This site on a putative methionine–tRNA ligase from Nitrososphaerota poses a mixed chemical problem: nonpolar side chains and glycine-rich stretches of backbone lie among flexible lysines and acidic residues. A binder must cover the nonpolar surface while leaving the charged and polar groups either paired or in water.

Target sequence: MSESASEQFITFEEFSKVHLKIGKVIHAESMQGMKKVFKATIDLGSEQRELAVGGALHYKPEEFVGRMVVVCTNLEPKKIGSIISRGMLLAADGPEGKPVFLTITEDAPLGATIH

Starting minibinder, 76 residues: QSLMDLFDGKPSESDLAWIAPFIGMFNLANPDDEDLAEARELRRLARELNMPALVAKAQRIIDILERRLREKRARQ

The two are predicted to dock like this:
């Protein structure tokens, strides 16, 4: 019986290291020469950020404007194309690899912490 | 536009980890030979960087792409 290998748990402290916040997409546009990613500006209430979003094969950027989104805000910044992406939108893997982006069903303040 | 063009220079482990959550970076529904080549390059880089979970994910993507390409050619 190998119960020690069946599941690996994390502590609440480990989980808490990932900072997730509610944001709103206020602008989104293609990046020149980039077919796999587009750029989006996210309003987090206390600040606005630019992110690279990996959905351009499946979505037009304008579909995102006005969406409430779940943002991981404490990823290391990463240069993607012409921008420095300061976070990541959370998504589930959908049919045929289409990313299905997480949202909320009731309102919350911009920048609201998710836990 | 290849996955390599997303990053400056040779991709690091953190660069590949940034790609890994997004299988949507591959055109799984209507792939071409370039899509398959990109997935194989991801697998090769993940092996070089000793990222076995990413190797497995890349292999699953390759299997899907190969099947889709065979289906696409069979319809012609």
């Amino acid at each position: 019986m190998s119960e020690s290998a069946s599941e690996q748990f994390i502590t609440f402290e480990e989980f808490s290291k990932v900072h997730l916040k509610i944001g709103k997409v206020i602008h989104a546009e293609s990046m020149q020469g980039m077919k796999k990613v587009f750029k989006a500006t996210i309003d987090l209430g206390s600040e606005q950020r630019e992110l690279a979003v990996g959905g351009a094969l499946h979505y037009k950027p304008e579909e995102f404007v006005g969406r409430m989104v779940v943002v991981c805000t404490n990823l290391e910044p990463k240069k993607i194309g012409s921008i420095i992406s300061r976070g990541m939108l959370l998504a589930a893997d959908g049919p045929e690899g289409k990313p299905v982006f997480l949202t909320i069903t009731e309102d919350a303040p911009l920048g609201a912490t998710i836990h | 536009q290849s996955l390599m063009d997303l990053f400056d220079g040779k991709p690091s482990e953190s660069d590949l980890a940034w790609i890994a959550p997004f299988i949507g970076m591959f055109n799984l529904a209507n792939p071409d030979d370039e899509d398959l080549a990109e997935a194989r390059e991801l697998r090769r880089l993940a092996r070089e960087l000793n990222m076995p979970a990413l190797v497995a994910k890349a292999q699953r993507i390759i299997d899907i792409l190969e099947r889709r390409l065979r289906e696409k050619r069979a319809r012609q």

All structures, and all judgments of whether a mutation strengthens or weakens binding, are computed rather than measured. Each variant is built on and compared with the baseline, the best design so far, and its mutations are carried forward only if it becomes the new baseline.

## Variant 1

Within the binder, Q1I/W18V/I23Y/G24Y decreases predicted affinity for the target. In the baseline, binder Trp18 rests against target Ala52, Lys78, Ile80 and Met88, and the backbone of binder Gly24 hydrogen-bonds to target His58 and Gly97. The variant cannot be placed reliably. Losing the broad indole ring is a plausible cause, but no mutation is tested alone.

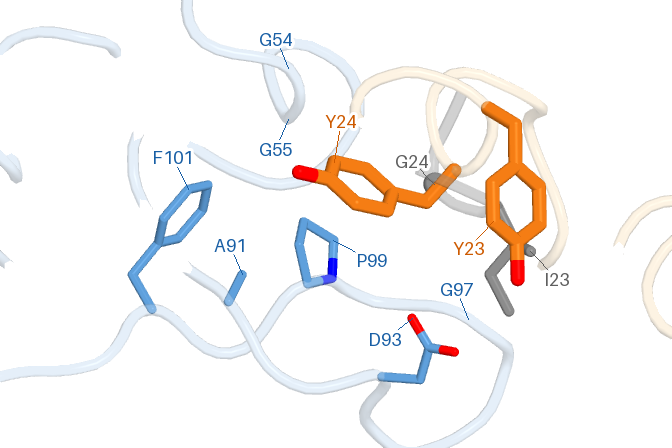
G24Y and I23Y near target Asp93, Gly97 and Pro99, with old side chains gray, new ones orange and target residues blue. The close-ups each come from a single predicted structure, whose polar contacts are dashed; only those that persist from model to model count as bonds in the text.

## Variant 2

Computed affinity following L6D/F7D/W18M/F22T turns out lower. The original side chains cover a nonpolar patch formed largely by target Met34, Val37, Ile80 and Met88. No dependable binding mode emerges, perhaps because aspartates are costly to bury and the smaller methionine and threonine cover less surface.

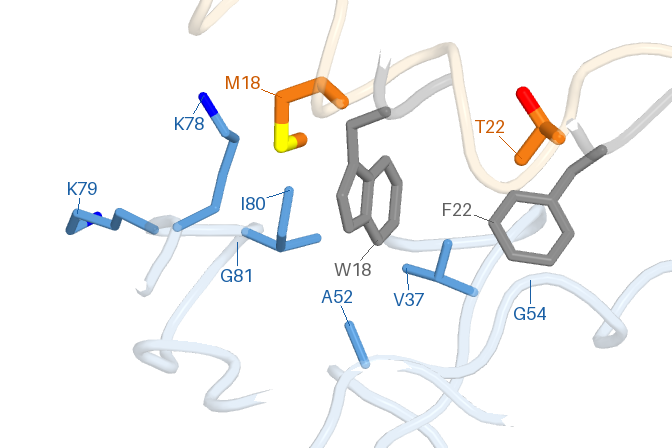
W18M and F22T laid onto the earlier pose, near target Val37, Ala52, Lys78 and Ile80.

## Variant 3

If N27T/R67E is made, binding is expected to be much poorer. Binder Asn27 only grazes target Leu57, and binder Arg67 has no lasting contact. These sparse contacts do not explain why the variant's position on the target becomes uncertain.

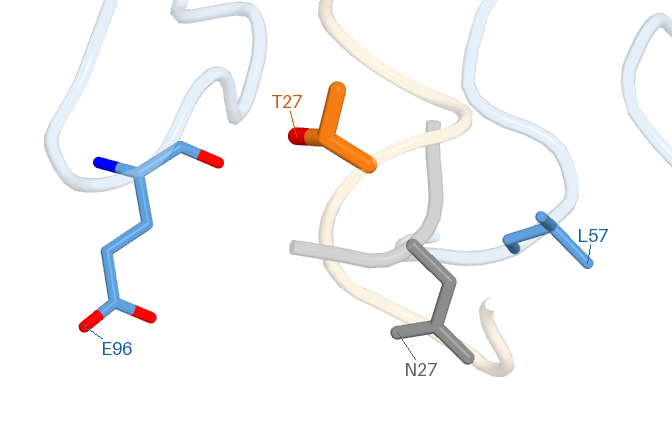
N27T with target Leu57 and Glu96.

## Variant 4

The F26L/A29L change sharply decreases predicted affinity. In the baseline, binder Phe26 lightly contacts target Lys36, Leu57 and His58, while binder Ala29 sits against target Glu96. The variant has no well-defined pose, which could reflect either the lost ring or the added bulk at position 29.

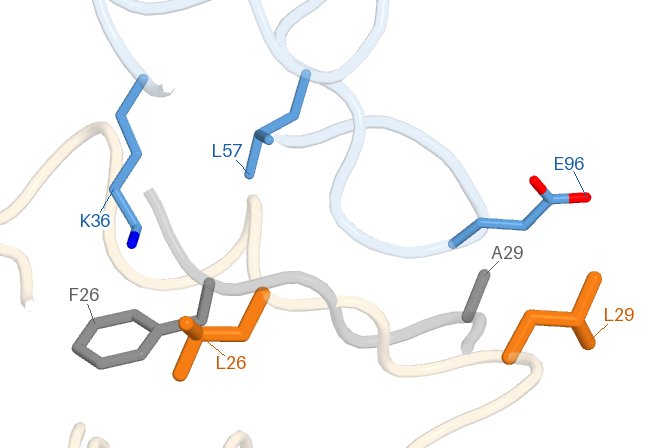
F26L and A29L with target Lys36, Leu57 and Glu96.

## Variant 5

Modelled affinity following F7R/D8W is lower. Binder residue 7 leaves target Ile80 for Gly81, and binder residue 8 trades a salt bridge with target Lys79 for simple packing. Binder Leu6 also loses target Met34 and Val37, suggesting a loosened N-terminal loop that new contacts elsewhere do not offset.

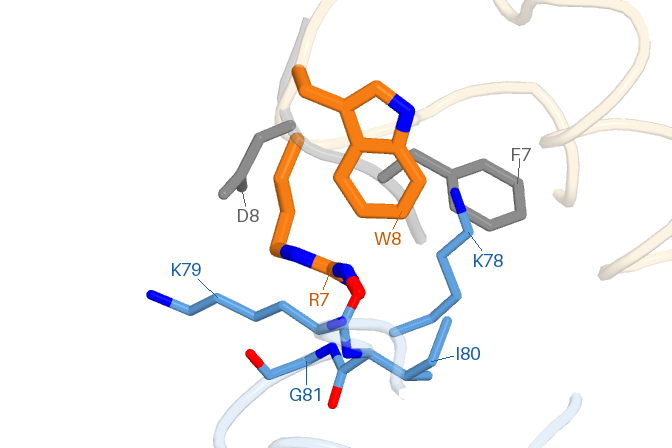
F7R and D8W with target Lys78, Lys79, Ile80 and Gly81.

## Variant 6

With P21Y/N27T, binding is predicted to be better, and this variant becomes the baseline. Binder Pro21 only brushes target Asp93, whereas Tyr21 lies against target Met88, a good partner for an aromatic ring. The pose shifts: binder Phe22 moves from target Met88 to Val37, and binder Leu6 and Trp18 gain target Ile80 and Leu75, respectively. Binder Thr27 makes no persistent contact, so the tyrosine is the likelier contributor, although it is not isolated.

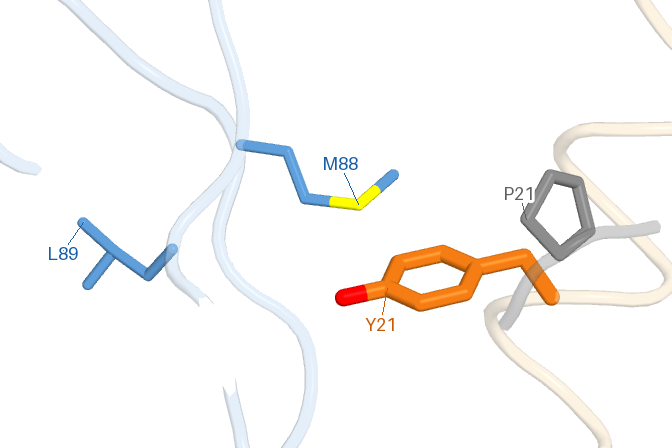
P21Y near target Met88 and Leu89, with the old binder laid onto the new pose.

## Variant 7

Introducing L6Y/G24P greatly decreases computed affinity. Binder Leu6 contacts target Met34, Val37, Ile80 and Gly81 in the baseline, while binder Gly24 now has no stable partner. Without a reliable model of the new complex, the effect of a larger ring cannot be separated from that of a stiffer backbone.

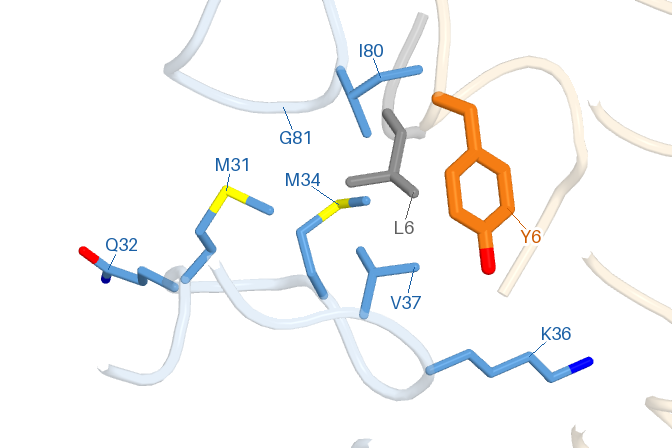
L6Y with target Met34, Lys36, Val37 and Ile80.

## Variant 8

Predicted affinity after G24P/N30D turns out far lower. Neither original residue holds a steady contact, and the variant finds no convincing pose, so contacts offer no explanation. Proline may strain helix 1 in this sequence, or the added negative charge may be unfavorable.

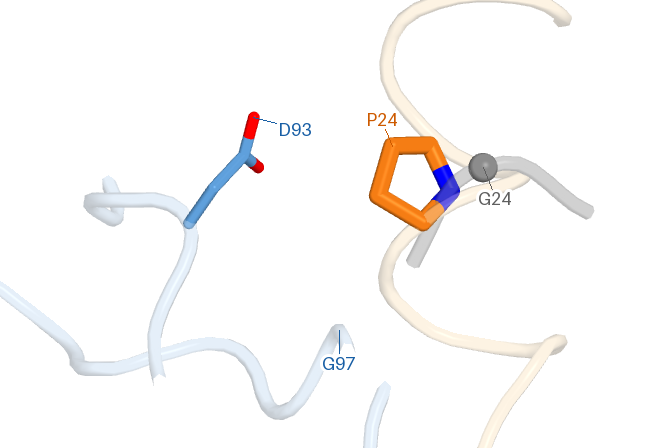
G24P with target Asp93 and Gly97.

## Variant 9

If L3Y/Y21W/F26L/A29T is made, binding is expected to be much weaker. All four positions engage the target in the baseline: Leu3 at target Lys36, Tyr21 at target Met88, Phe26 across target Lys36, Gly54, Gly55 and Leu57, and Ala29 at the backbone of target Glu96. As in variant 4, changing positions 26 and 29 accompanies an unresolved pose, with no single mutation clearly responsible.

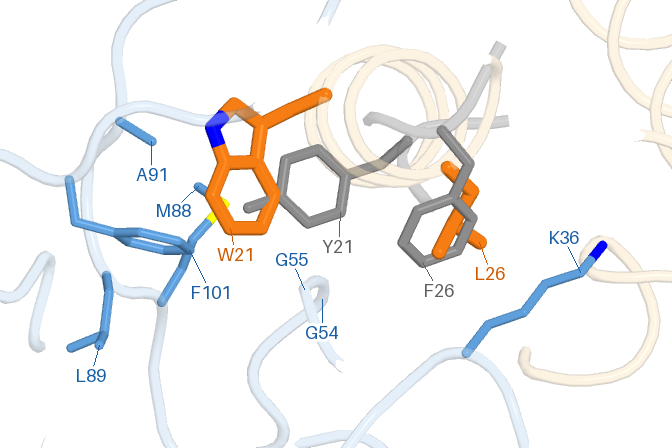
F26L and Y21W with target Lys36, Gly54, Gly55 and Met88.

## Variant 10

The A17P/I23L change decreases modelled affinity. Neither position contacts the target consistently before or after, yet binder Leu6 loses target Val37 and binder Phe26 loses target Leu57. Proline lacks an amide hydrogen and may act indirectly by distorting helix 1.

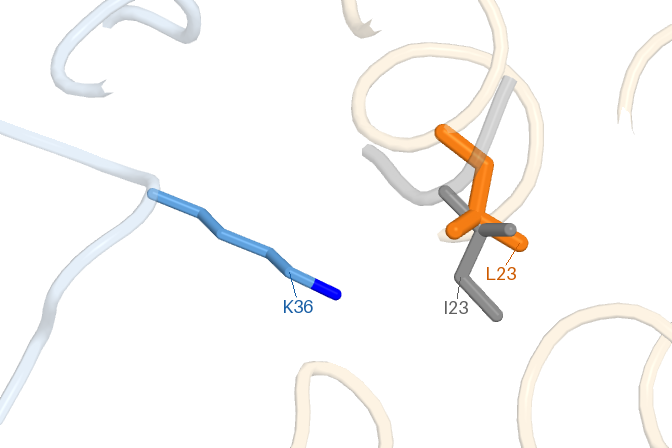
I23L with target Lys36.

## Variant 11

Computed affinity following M4F/L6Y is higher, and both mutations join the baseline. Like the leucine it replaces, binder Tyr6 contacts target Met34, Val37 and Ile80 and keeps a backbone hydrogen bond with target Gly81. It adds hydrogen bonds to the backbone of target Lys35 and Lys36, and binder Gln1 gains bonds to the same loop. Binder residue 4 remains unengaged. Tyrosine thus appears to suit a nonpolar patch edged by exposed backbone, although variant 7 shows that it guarantees no gain.

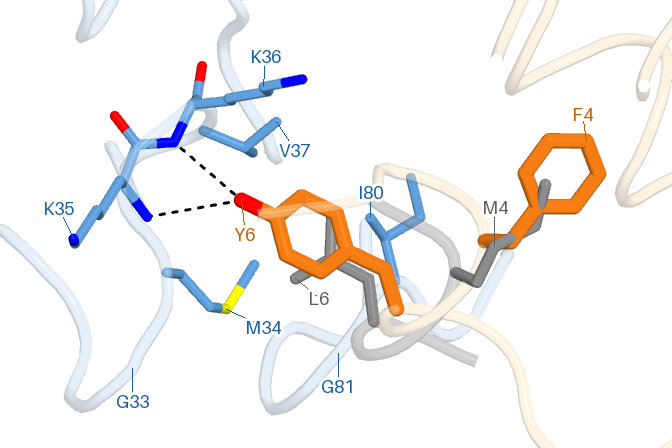
L6Y and M4F with target Met34, Lys35, Lys36, Val37 and Ile80.

## Variant 12

With D5P/A17P, predicted binding is far poorer. Neither site has a regular target partner in either design, but binder Tyr6 loses its bond to target Lys35, and binder Leu28 replaces Ala29 against target Gly97. These modest changes hardly account for the large drop, which may stem from backbone strain.

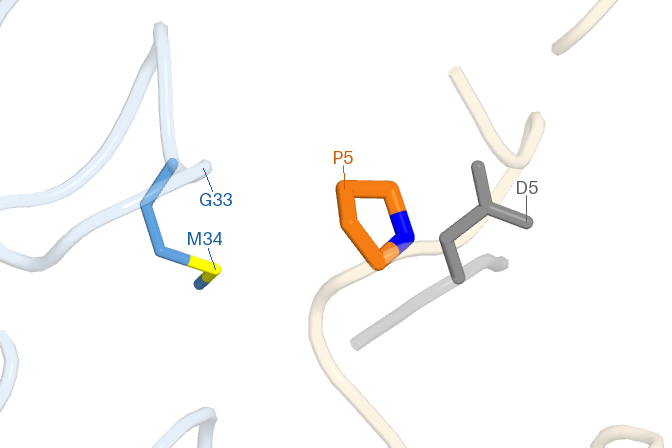
D5P with target Gly33 and Met34.

## Variant 13

Within the binder, S2Y/G24P strongly decreases predicted affinity. Position 2 stays unengaged, and position 24 exchanges a glancing contact with target Asp93 for one with Gly97. Binder Ala29 no longer packs against target Gly97, but the size of the loss remains unexplained.

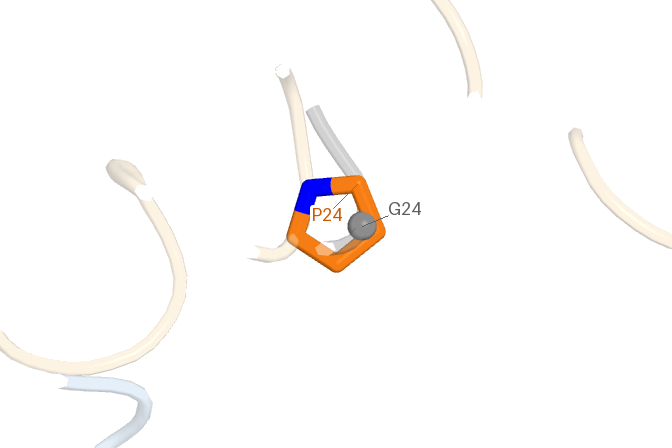
G24P, with no target residue close enough to be drawn.

## Variant 14

Modelled affinity following I23L/G24P/F26Y/L45I turns out higher, and all four mutations are carried forward. Binder Phe26 lies against target Gly54, Gly55, Pro99 and Phe101, whereas Tyr26 contacts target Leu57 and Lys36 and hydrogen-bonds to the lysine. The backbone of binder Met25 gains a bond to target His58, and binder Leu28 settles against target Glu96 and Gly97. Binder Pro24 only skims the target, and positions 23 and 45 remain outside the interface. The new hydroxyl is an attractive but unproven explanation, and the effect of G24P evidently depends on its companions or is outweighed by them.

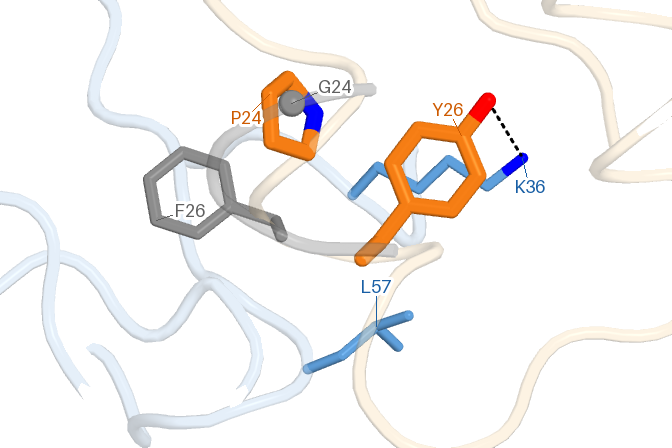
F26Y and G24P near target Lys36 and Leu57, with the old binder laid onto the new pose.

## Variant 15

If L3Y/Y6F/L28Y/N30D is made, binding is expected to be much poorer. The mutations remove the hydroxyl of binder Tyr6, enlarge the leucines facing target Lys36 and Glu96, and add a charge at a noncontacting position. No trustworthy pose is available to distinguish these effects.

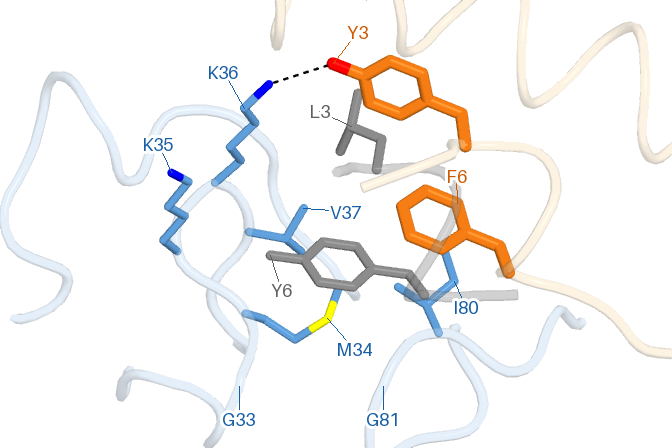
Y6F and L3Y with target Met34, Lys35, Lys36 and Ile80.

## Variant 16

The Y6F/L28Y change greatly reduces computed affinity. Binder Phe6 retains target Met34, Ile80 and Gly81, but loses the hydrogen bonds to the target Lys35 and Lys36 backbone and the packing against Lys36 and Val37. Binder Gln1 and Leu3 also lose contacts there. Binder Tyr28 keeps the leucine's partners, so the missing hydroxyl at position 6 is the more probable cause.

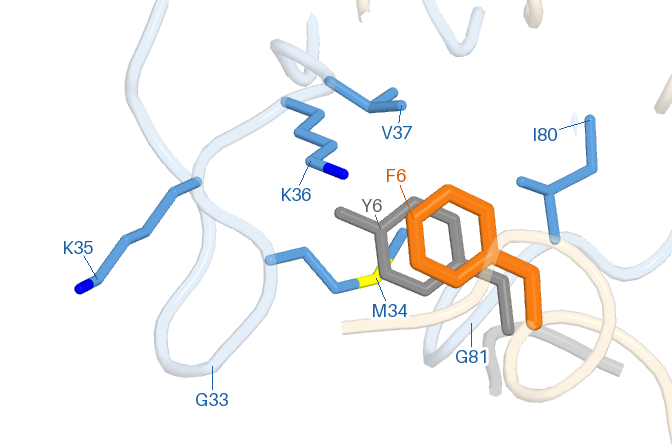
Y6F with target Met34, Lys35, Lys36, Val37 and Ile80.

## Variant 17

Predicted affinity following F7E/K57Y is far lower. Binder Phe7 rests on target Lys78 and Ile80, whereas Glu7 forms a salt bridge with target Lys79. The pose shifts, and binder Gln1 and Leu3 lose their contacts with target Lys36. Binder position 57 has no steady contact in either design, which suggests that the ion pair is a poor substitute for aromatic packing.

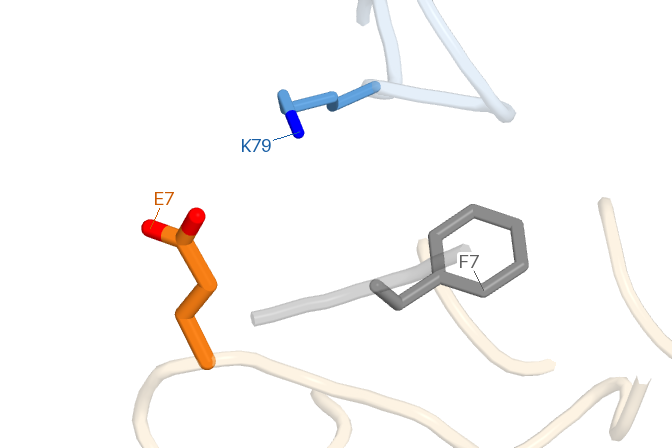
F7E near target Lys79, with the old binder laid onto the new pose.

## Final design

The best design is variant 14, which carries M4F/L6Y/P21Y/I23L/G24P/F26Y/N27T/L45I. It is predicted to bind far better than the starting design, and its interface is modelled with confidence.

Final sequence: QSLFDYFDGKPSESDLAWIAYFLPMYTLANPDDEDLAEARELRRIARELNMPALVAKAQRIIDILERRLREKRARQ

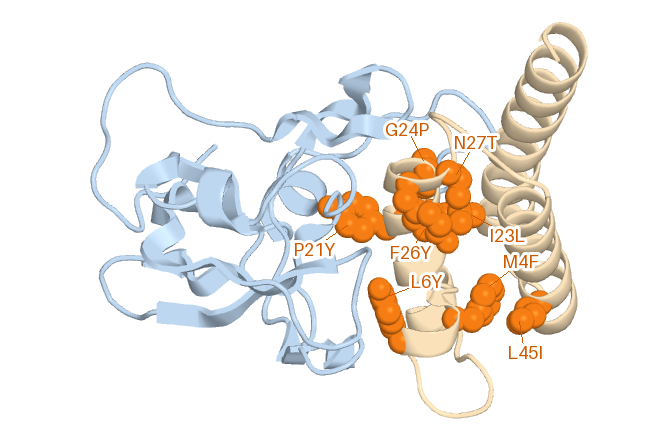
The final complex, with the target pale blue, the binder pale orange and side chains that differ from the start as orange spheres.

## What the predictions favor

The predictions favor aromatic coverage of the surface around target Val37, Ile80 and Met88, supplied by binder Tyr6, Phe7, Trp18, Tyr21 and Phe22. Tyrosine appears preferable at binder positions 6 and 26, where it combines packing with hydrogen bonds to the target Lys36 loop, also held by binder Gln1 and Leu3. Polar binder Ser14 and Asp15 pair with target Lys78, binder Met25 covers target Gly54, Gly55 and Pro99, and aliphatic binder Leu28 and Ala29 meet target Glu96.

The predictions disfavor variants with charge at binder positions 6 or 7, loss of the Tyr6 hydroxyl, nonaromatic residues at 18, 22 or 26, larger residues at 3, 28 or 29, or proline at 17. Proline at 24 accompanies both losses and a gain. Because every variant combines mutations, each of these preferences is an inference.